# Recognizing a strand and a helix on a PX domain-containing protein

A binder for this site on a PX domain-containing protein from Aphanomyces euteiches has two chemical problems to solve. It must replace water along a β-strand with well-aligned hydrogen bonds, and it must cover an adjacent surface where nonpolar side chains lie among lysines. Nothing here was measured in a laboratory: structures and outcomes alike are computed.

Target sequence: MTTTPTLQRLLTVRQSSFGDMECSIQGTSLRKCQKSRLGLPEVVFQVRVTIVNRRGWTFHSTLRDVARLHSRLLATVQDNEFTDQLGSLVCPTQPWFGRKNAAVIKGMCCDLDHYLSNLLRICQRFILKATRDEAIAVESTIRSFLNPSTISPMDAKSKDKPI

Starting minibinder, 77 residues: MSDEEEELRELAIEVYEYFSENGLSAAYVTFYISPDGFGLFFPPDFINNLSDDDLERFFRIAEELLDELEEEFEEEE

This is the structural model for those sequences.
């Protein structure tokens, strides 16, 4: 059976699905860390990943995780255009979120949502013109952030893995 | 119903009542337990619909509740 170019593209998109991913902040959690008996609760964001016409999933992330992602992408790619685009994003980092100011709390979800959406779009555009090795490295870095091994605590029973 | 499910339901009721006693609605606040800890989830619409004063009060009360629950969990060890 002969595979047409259109069918070959569809099979590639279905296998990768990276180009169809979208991120949004679904909510905020205040978490008491198991290992910190006297520490303050930490703020954790619930991120929803959706893929066109497919099941999505959620995961939890901290601002530290996001900062780590940003740094990894800058270290992974040497392309000047990519680095300039990524560097122009305001990566939401600290501060002492949650305990200081309601405007900060409300704004942080919006700022993080905007940051992740723009970051993902920059990466999705970059892989279209990158070398094979760079495209693989960027996609792998993003997928590691979006598919952590830890599953949402809302589902305490056996859980499905993300696609 | 298992003992764990019953205990979680009792904790969820306790969370709801704690906020209600402080004059705050917790209708969309969800309590959870995970290997990394336990916590309270607040969807964006809930957070955005609170006044600034109520949001700051909600976070303060949530921190107090989590500290109280942590003490209860430690006493069971």
């Amino acid at each position: 059976m002969t595979t047409t170019p259109t069918l070959q593209r569809l099979l590639t998109v279905r296998q990768s699905s990276f180009g169809d991913m979208e991120c949004s902040i679904q909510g905020t959690s205040l978490r008491k860390c198991q290992k910190s008996r006297l520490g303050l609760p930490e703020v954790v964001f619930q991120v929803r990943v959706t893929i066109v016409n497919r099941r999505g999933w959620t995961f939890h992330s901290t601002l530290r995780d996001v900062a780590r992602l940003h740094s990894r992408l800058l270290a992974t790619v040497q392309d000047n255009e990519f680095t300039d685009q990524l560097g122009s994003l305001v990566c939401p980092t600290q501060p002492w979120f949650g305990r200081k100011n309601a405007a900060v709390i409300k704004g942080m979800c919006c700022d993080l949502d905007h940051y992740l959406s723009n970051l993902l779009r920059i990466c999705q555009r970059f892989i279209l013109k990158a070398t094979r090795d760079e495209a693989i490295a960027v996609e792998s870095t993003i997928r590691s952030f979006l598919n952590p091994s830890t599953i949402s605590p809302m589902d305490a029973k056996s859980k499905d893995k993300p696609i | 119903m298992s003992d764990e499910e019953e205990e979680l339901r009792e904790l969820a009721i306790e969370v709801y009542e704690y906020f209600s006693e402080n004059g705050l609605s917790a209708a969309y606040v969800t309590f959870y337990i995970s290997p990394d800890g336990f916590g309270l989830f607040f969807p964006p619409d809930f957070i955005n619909n609170l006044s600034d004063d109520d949001l700051e009060r909600f976070f303060r009360i949530a921190e107090e509740l989590l500290d109280e629950l942590e003490e209860e969990f430690e006493e069971e060890e």

In the starting model, the binder's second strand pairs with the target strand through backbone hydrogen bonds to Thr28, Leu30 and Lys32. The binder's third helix lies against target Leu30 and a helix bearing Ala102, Ile105 and Lys106. Each mutant is made from, and compared with, the best design so far, called the reference. Mutations always refer to the binder.

## 1. Phe41Leu/Leu55Tyr

Predicted binding strength for Phe41Leu/Leu55Tyr is lower than for the reference. Phe41, on the pairing strand, covers target Gly27, Thr28 and Gln46, while Leu55, in the third helix, rests on target Ala102, Ile105 and Lys106. The mutant has no reliable bound geometry, and the loss of one ring cannot be separated from the addition of another.

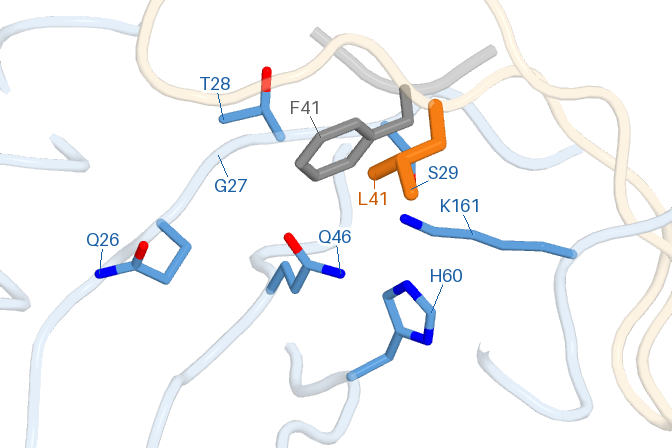
Phe41Leu near target Gly27, Thr28 and Gln46, with the old side chain gray, the new one orange and target residues blue. In every panel, a dashed line is a polar contact in that particular model; the text counts only contacts that most of the models share.

## 2. Phe41Asn

Set against the reference, Phe41Asn is computed to bind less well. Its placement on the target is uncertain. Glycine has no side chain, so target Gly27 leaves room for a flat ring to lie against the strand, a cover that a small polar amide probably cannot supply.

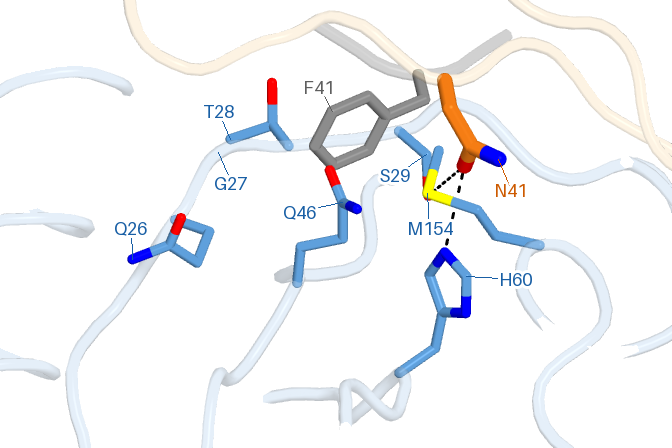
Phe41Asn beside target Gly27, Thr28, Ser29 and Gln46.

## 3. Ser34Leu

The predicted effect of Ser34Leu is to reduce target engagement. Ser34, in the binder's first strand, has no steady contact with the target, yet the mutant cannot be placed with confidence. The contacts do not explain the loss.

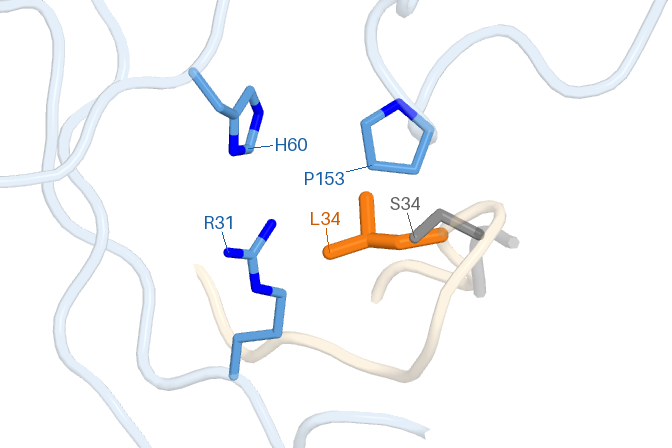
Ser34Leu laid onto the reference pose, near target Arg31, His60 and Pro153.

## 4. Gly39Glu

The binder with Gly39Glu is expected to underperform the reference. Gly39, in the pairing strand, only grazes target Leu30 and Arg31. Glutamate might complement the arginine, but no dependable complex emerges, perhaps because there is too little room for its side chain.

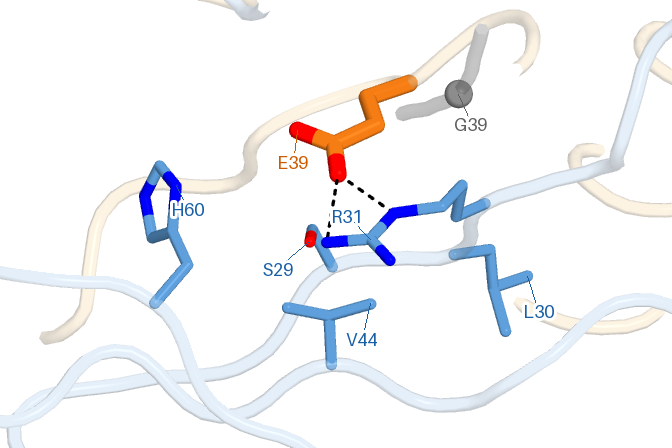
Gly39Glu with target Ser29, Leu30 and Arg31.

## 5. Phe42Tyr

By the model's reckoning, Phe42Tyr is a weaker binder than the reference. Phe42 bonds through its backbone to target Thr28, which tyrosine could also do, yet the binding mode becomes uncertain. The added hydroxyl may sit poorly near the nonpolar target residues Leu30 and Ile105.

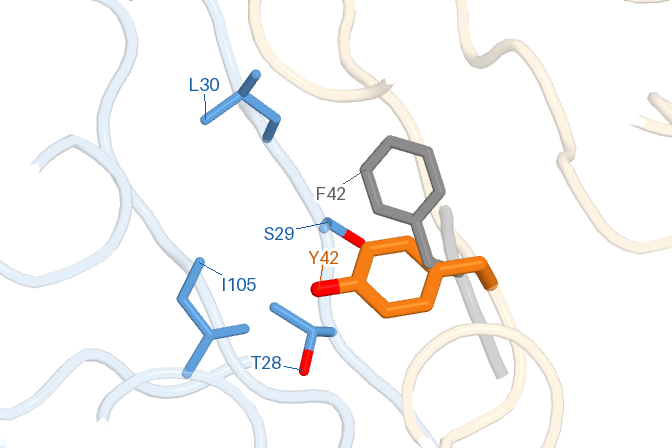
Phe42Tyr laid onto the reference pose, near target Thr28, Leu30 and Ile105.

## 6. Gly37Leu/Glu70Tyr

Gly37Leu/Glu70Tyr seems, in prediction, to bind more weakly than the reference. Gly37, at the start of the pairing strand, lightly brushes target Lys32 and Gln34. Glu70, in the third helix, lies against that lysine and forms a salt bridge with it. The mutant has no settled position, and either the added bulk or the lost charge could be responsible.

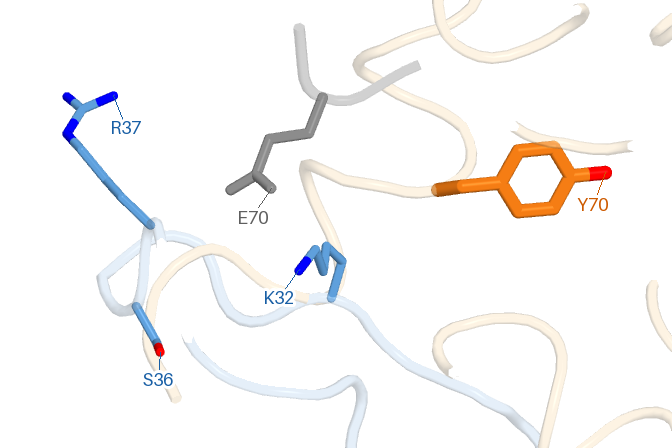
Glu70Tyr laid onto the reference pose, near target Lys32, Ser36 and Arg37.

## 7. Ser51Tyr

Compared with the reference, Ser51Tyr shows inferior modelled binding. Ser51, in the loop before the third helix, makes only glancing contact with target Lys106, and the mutant yields no trustworthy complex. Serine often caps the start of a helix, so the cost may lie within the binder.

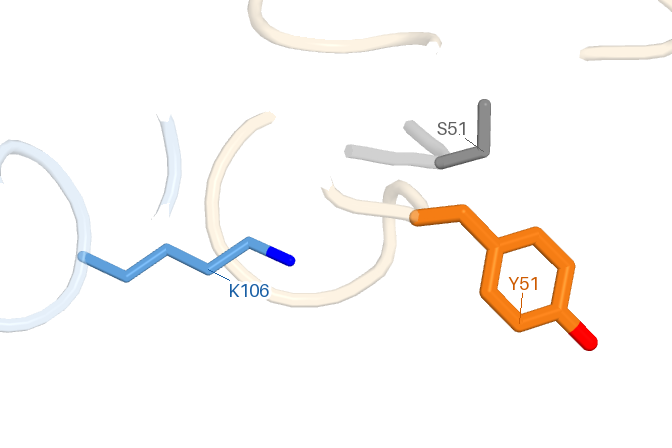
Ser51Tyr beside target Lys106.

## 8. Ile47Phe

With Ile47Phe, predicted engagement falls below that of the reference. Ile47, in the second helix, just reaches target Thr28, Ile105 and Lys106. A larger side chain might tighten such loose contact, but the mutant finds no definite placement, suggesting that a rigid ring fits this space poorly.

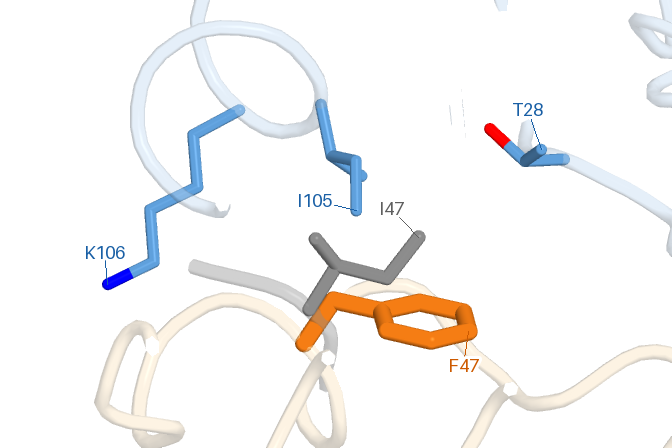
Ile47Phe laid onto the reference pose, with target Thr28, Ile105 and Lys106.

## 9. Phe59Tyr

The Phe59Tyr binder is predicted to fall short of the reference. From the third helix, Phe59 bridges target Leu30 and Ile105, whereas the mutant's bound arrangement is unresolved. A hydroxyl in this nonpolar patch would probably give up water without gaining a partner.

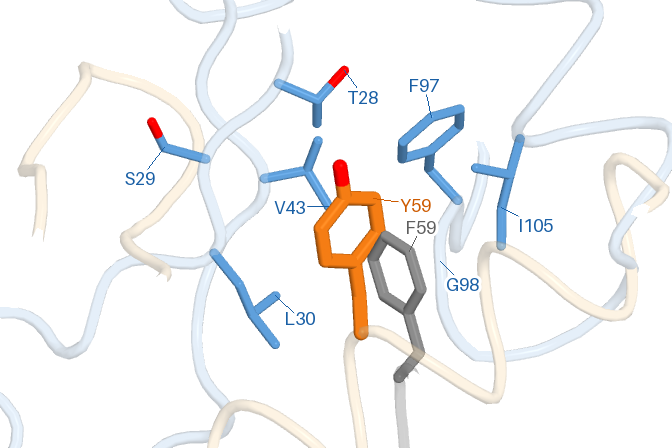
Phe59Tyr laid onto the reference pose, near target Leu30, Phe97 and Ile105.

## 10. Gly37Trp

The model rates Gly37Trp a weaker binder than the reference. The largest side chain replaces a glycine that skims target Lys32 and Gln34, and no convincing complex results. Crowding is plausible, as is strain in the adjoining turn.

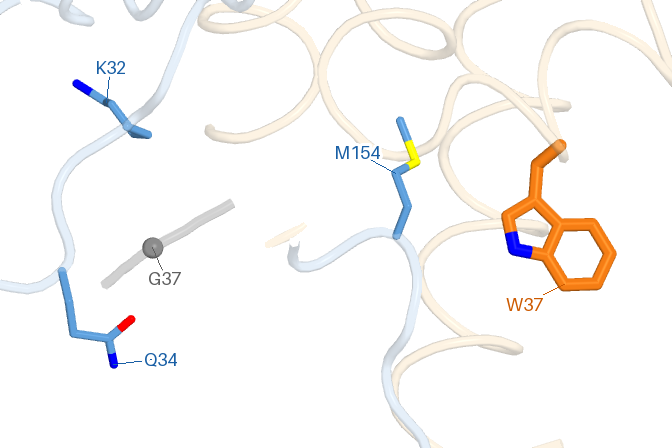
Gly37Trp laid onto the reference pose, near target Lys32, Gln34 and Met154.

## 11. Leu40Tyr

Computed binding strength for Leu40Tyr is below that of the reference. Leu40 pairs through its backbone with target Leu30, while the mutant cannot be positioned reliably. Tyrosine keeps the same backbone groups, so its bulkier, more polar side chain may disturb the packing that aligns the strand.

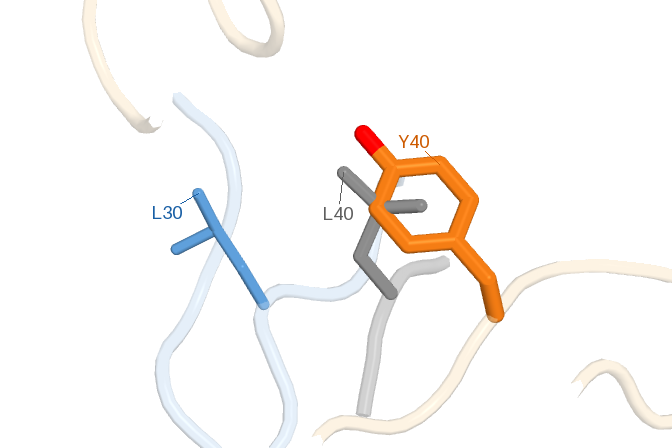
Leu40Tyr laid onto the reference pose, beside target Leu30.

## 12. Asp36Asn/Glu56Ile

Set against the reference, Asp36Asn/Glu56Ile is predicted to be inferior. Asp36, in a loop, pairs its backbone with target Gln34. Glu56, in the third helix, touches target Asn101 and Ala102 and hydrogen-bonds to the latter's backbone, which an isoleucine side chain cannot do. The complex becomes uncertain, but neither mutation can be singled out.

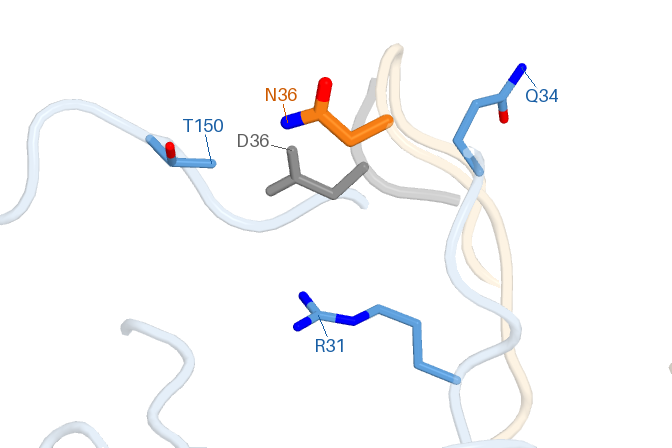
Asp36Asn laid onto the reference pose, near target Arg31, Gln34 and Thr150.

## 13. Gly37Thr

Gly37Thr reduces modelled target engagement relative to the reference. Even this modest side chain near target Lys32 and Gln34 leaves the binding mode in doubt. Taken with the leucine and tryptophan mutants, it suggests that the position needs glycine's minimal size or backbone freedom.

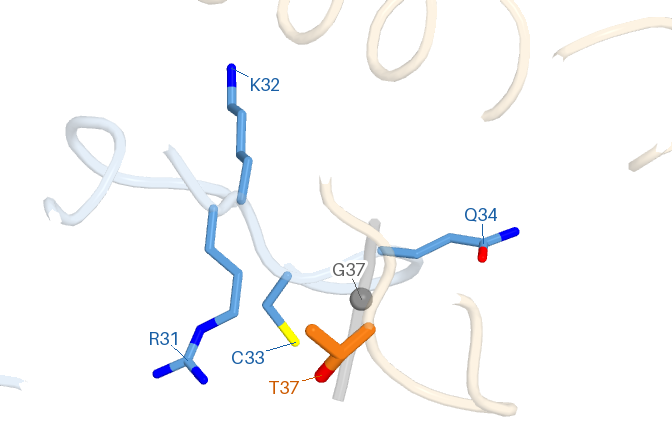
Gly37Thr beside target Arg31, Lys32, Cys33 and Gln34.

## 14. Asp52Ser

The binder with Asp52Ser underperforms the reference in prediction. Asp52, at the start of the third helix, rests on target Ala102 and forms a salt bridge with Lys106. Serine cannot supply the charge, a likely reason why the mutant lacks a well-defined placement.

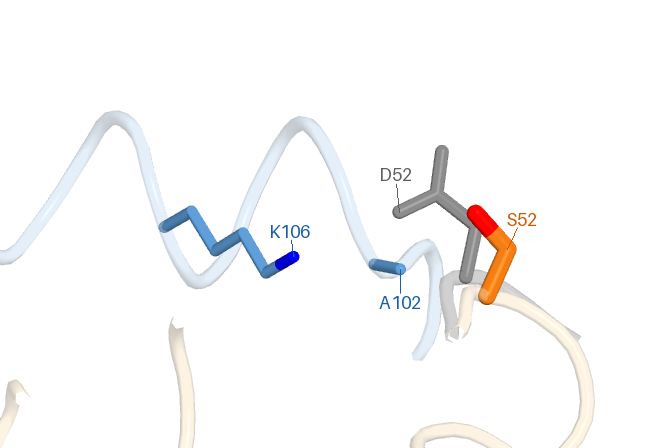
Asp52Ser with target Ala102 and Lys106.

## 15. Pro44Gln

By the model's reckoning, Pro44Gln is a far stronger binder than the reference. Pro44, in the second helix just beyond the pairing strand, rests on target Gln26 and Gly27. Gln44 instead forms a backbone-to-backbone hydrogen bond with Gln26 and packs against target Cys109.

Proline has no backbone NH, so replacing it probably supplies the donor needed to extend the pairing. How much glutamine's own side chain adds is untested. This mutant becomes the reference.

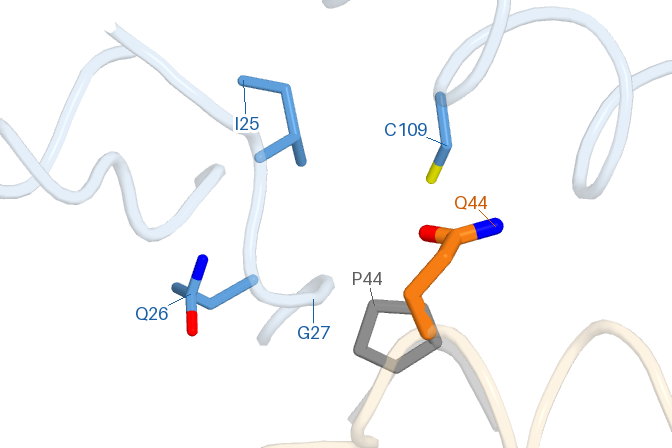
Pro44Gln near target Ile25, Gln26, Gly27 and Cys109.

## 16. Leu40Ile/Phe59Leu

Predicted binding for Leu40Ile/Phe59Leu is weaker than for the new reference. Ile40 keeps the backbone bond to target Leu30. Leu59, however, touches target Lys100 in place of Leu30 and Ile105, and binder Leu55 also loses Ile105. Poorer coverage of the nonpolar patch is a plausible cause, although the two mutations are not isolated.

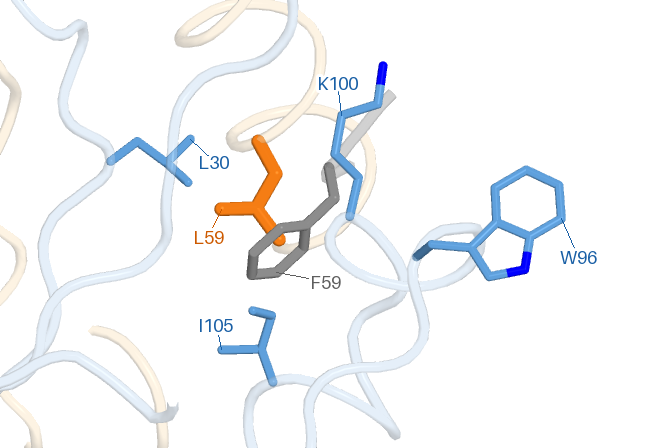
Phe59Leu among target Leu30, Trp96, Lys100 and Ile105.

## 17. Leu40Ile/Glu56Asn

Compared with the reference, Leu40Ile/Glu56Asn is computed to bind better. Ile40 again preserves the strand pairing. The shorter, neutral Asn56 keeps the packing and hydrogen bond with target Ala102 but gives up contact with Asn101. The binder shifts: Gln44 gains packing on target Gln26, Ile47 on Lys106 and Asp52 on Ala103, while Leu55 leaves Ile105.

The gain may come from this reseating, and it belongs to the pair. Both mutations are carried forward. Since Ile40 and the loss of Leu55's contact with Ile105 occur here too, suspicion for the previous result falls more on Phe59Leu.

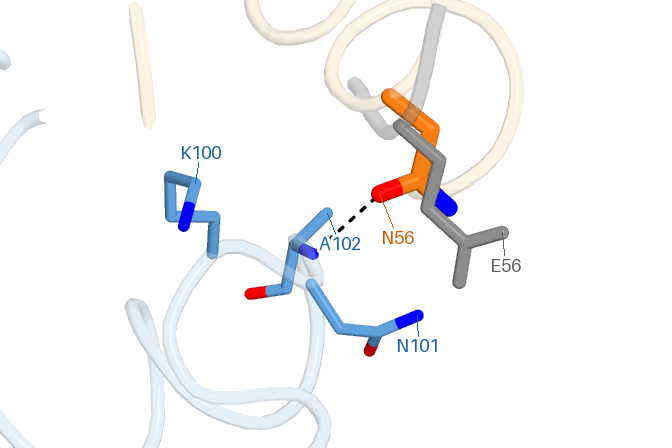
Glu56Asn beside target Lys100, Asn101 and Ala102.

## 18. Phe46Val

Phe46Val improves predicted target engagement relative to the reference. Neither residue at this second-helix position touches the target steadily. Elsewhere, binder Tyr32 gains contact with target Asp160, and Asp52 loses Ala103. These changes do not clearly explain the gain, which may reflect repacking within the binder. Val46 joins the reference.

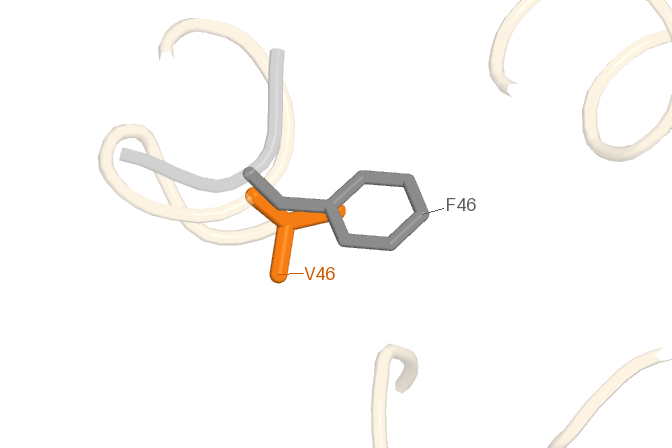
Phe46Val, with no target residue close enough to be drawn.

## 19. Phe41Asn

On this background, the binder with Phe41Asn is expected to underperform the reference. Asn41 hydrogen-bonds to target Ser29 and Gln46, but the ring's packing on Gly27, Thr28 and Gln46 is gone. Binder Phe42 also loses target Leu30, while Asp52 regains Ala103. Exposed hydrogen bonds compete with water and apparently do not repay the lost aromatic cover. Phe41 stays.

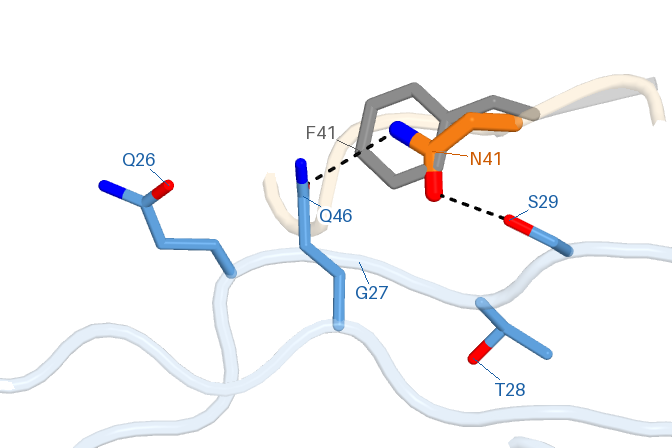
Phe41Asn with target Gly27, Thr28, Ser29 and Gln46.

## What the target asks of a binder

The best design is mutant 18, Leu40Ile/Pro44Gln/Phe46Val/Glu56Asn relative to the start. It is predicted to bind far better than the starting design, through a confidently modelled interface.

Final sequence: MSDEEEELRELAIEVYEYFSENGLSAAYVTFYISPDGFGIFFPQDVINNLSDDDLNRFFRIAEELLDELEEEFEEEE

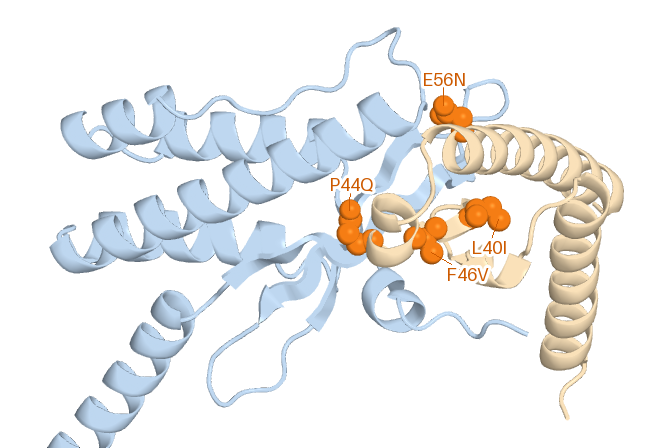
The whole final complex, with the target pale blue, the binder pale orange and the side chains that differ from the start as orange spheres.

The predictions favor, above all, an extended run of backbone hydrogen bonds. Binder residues 36, 38, 40, 42 and 44 pair with target Gln34, Lys32, Leu30, Thr28 and Gln26, respectively. Position 44 appears to need a free NH, as glutamine provides and proline does not. Glycine is preferred at binder positions 37 and 39, and an aliphatic side chain at 40.

Around this pairing, they favor phenylalanine at binder position 41 over target Gly27, at 42 against Leu30, and at 59 across Leu30 and Ile105. Ile47 and Leu55 add aliphatic contact with the target helix. Valine does better than phenylalanine at 46, apparently indirectly.

At the rim, the favored design sets acids against the target's basic residues: Asp52 with Lys106, Asp67 and Glu70 with Lys32, and Glu74 with Arg37. Only Asp52 was changed on its own. Position 56 seems suited to a polar side chain that can bond to the backbone of target Ala102.

The predictions disfavor adding hydroxyls to the rings at 42 and 59, shrinking those at 41 and 59, and adding bulk at 34, 37, 39, 40, 47 or 51. Most of these warnings come from mutants of the starting design that lost a reliable pose altogether, so they say more about what that design tolerates than about why.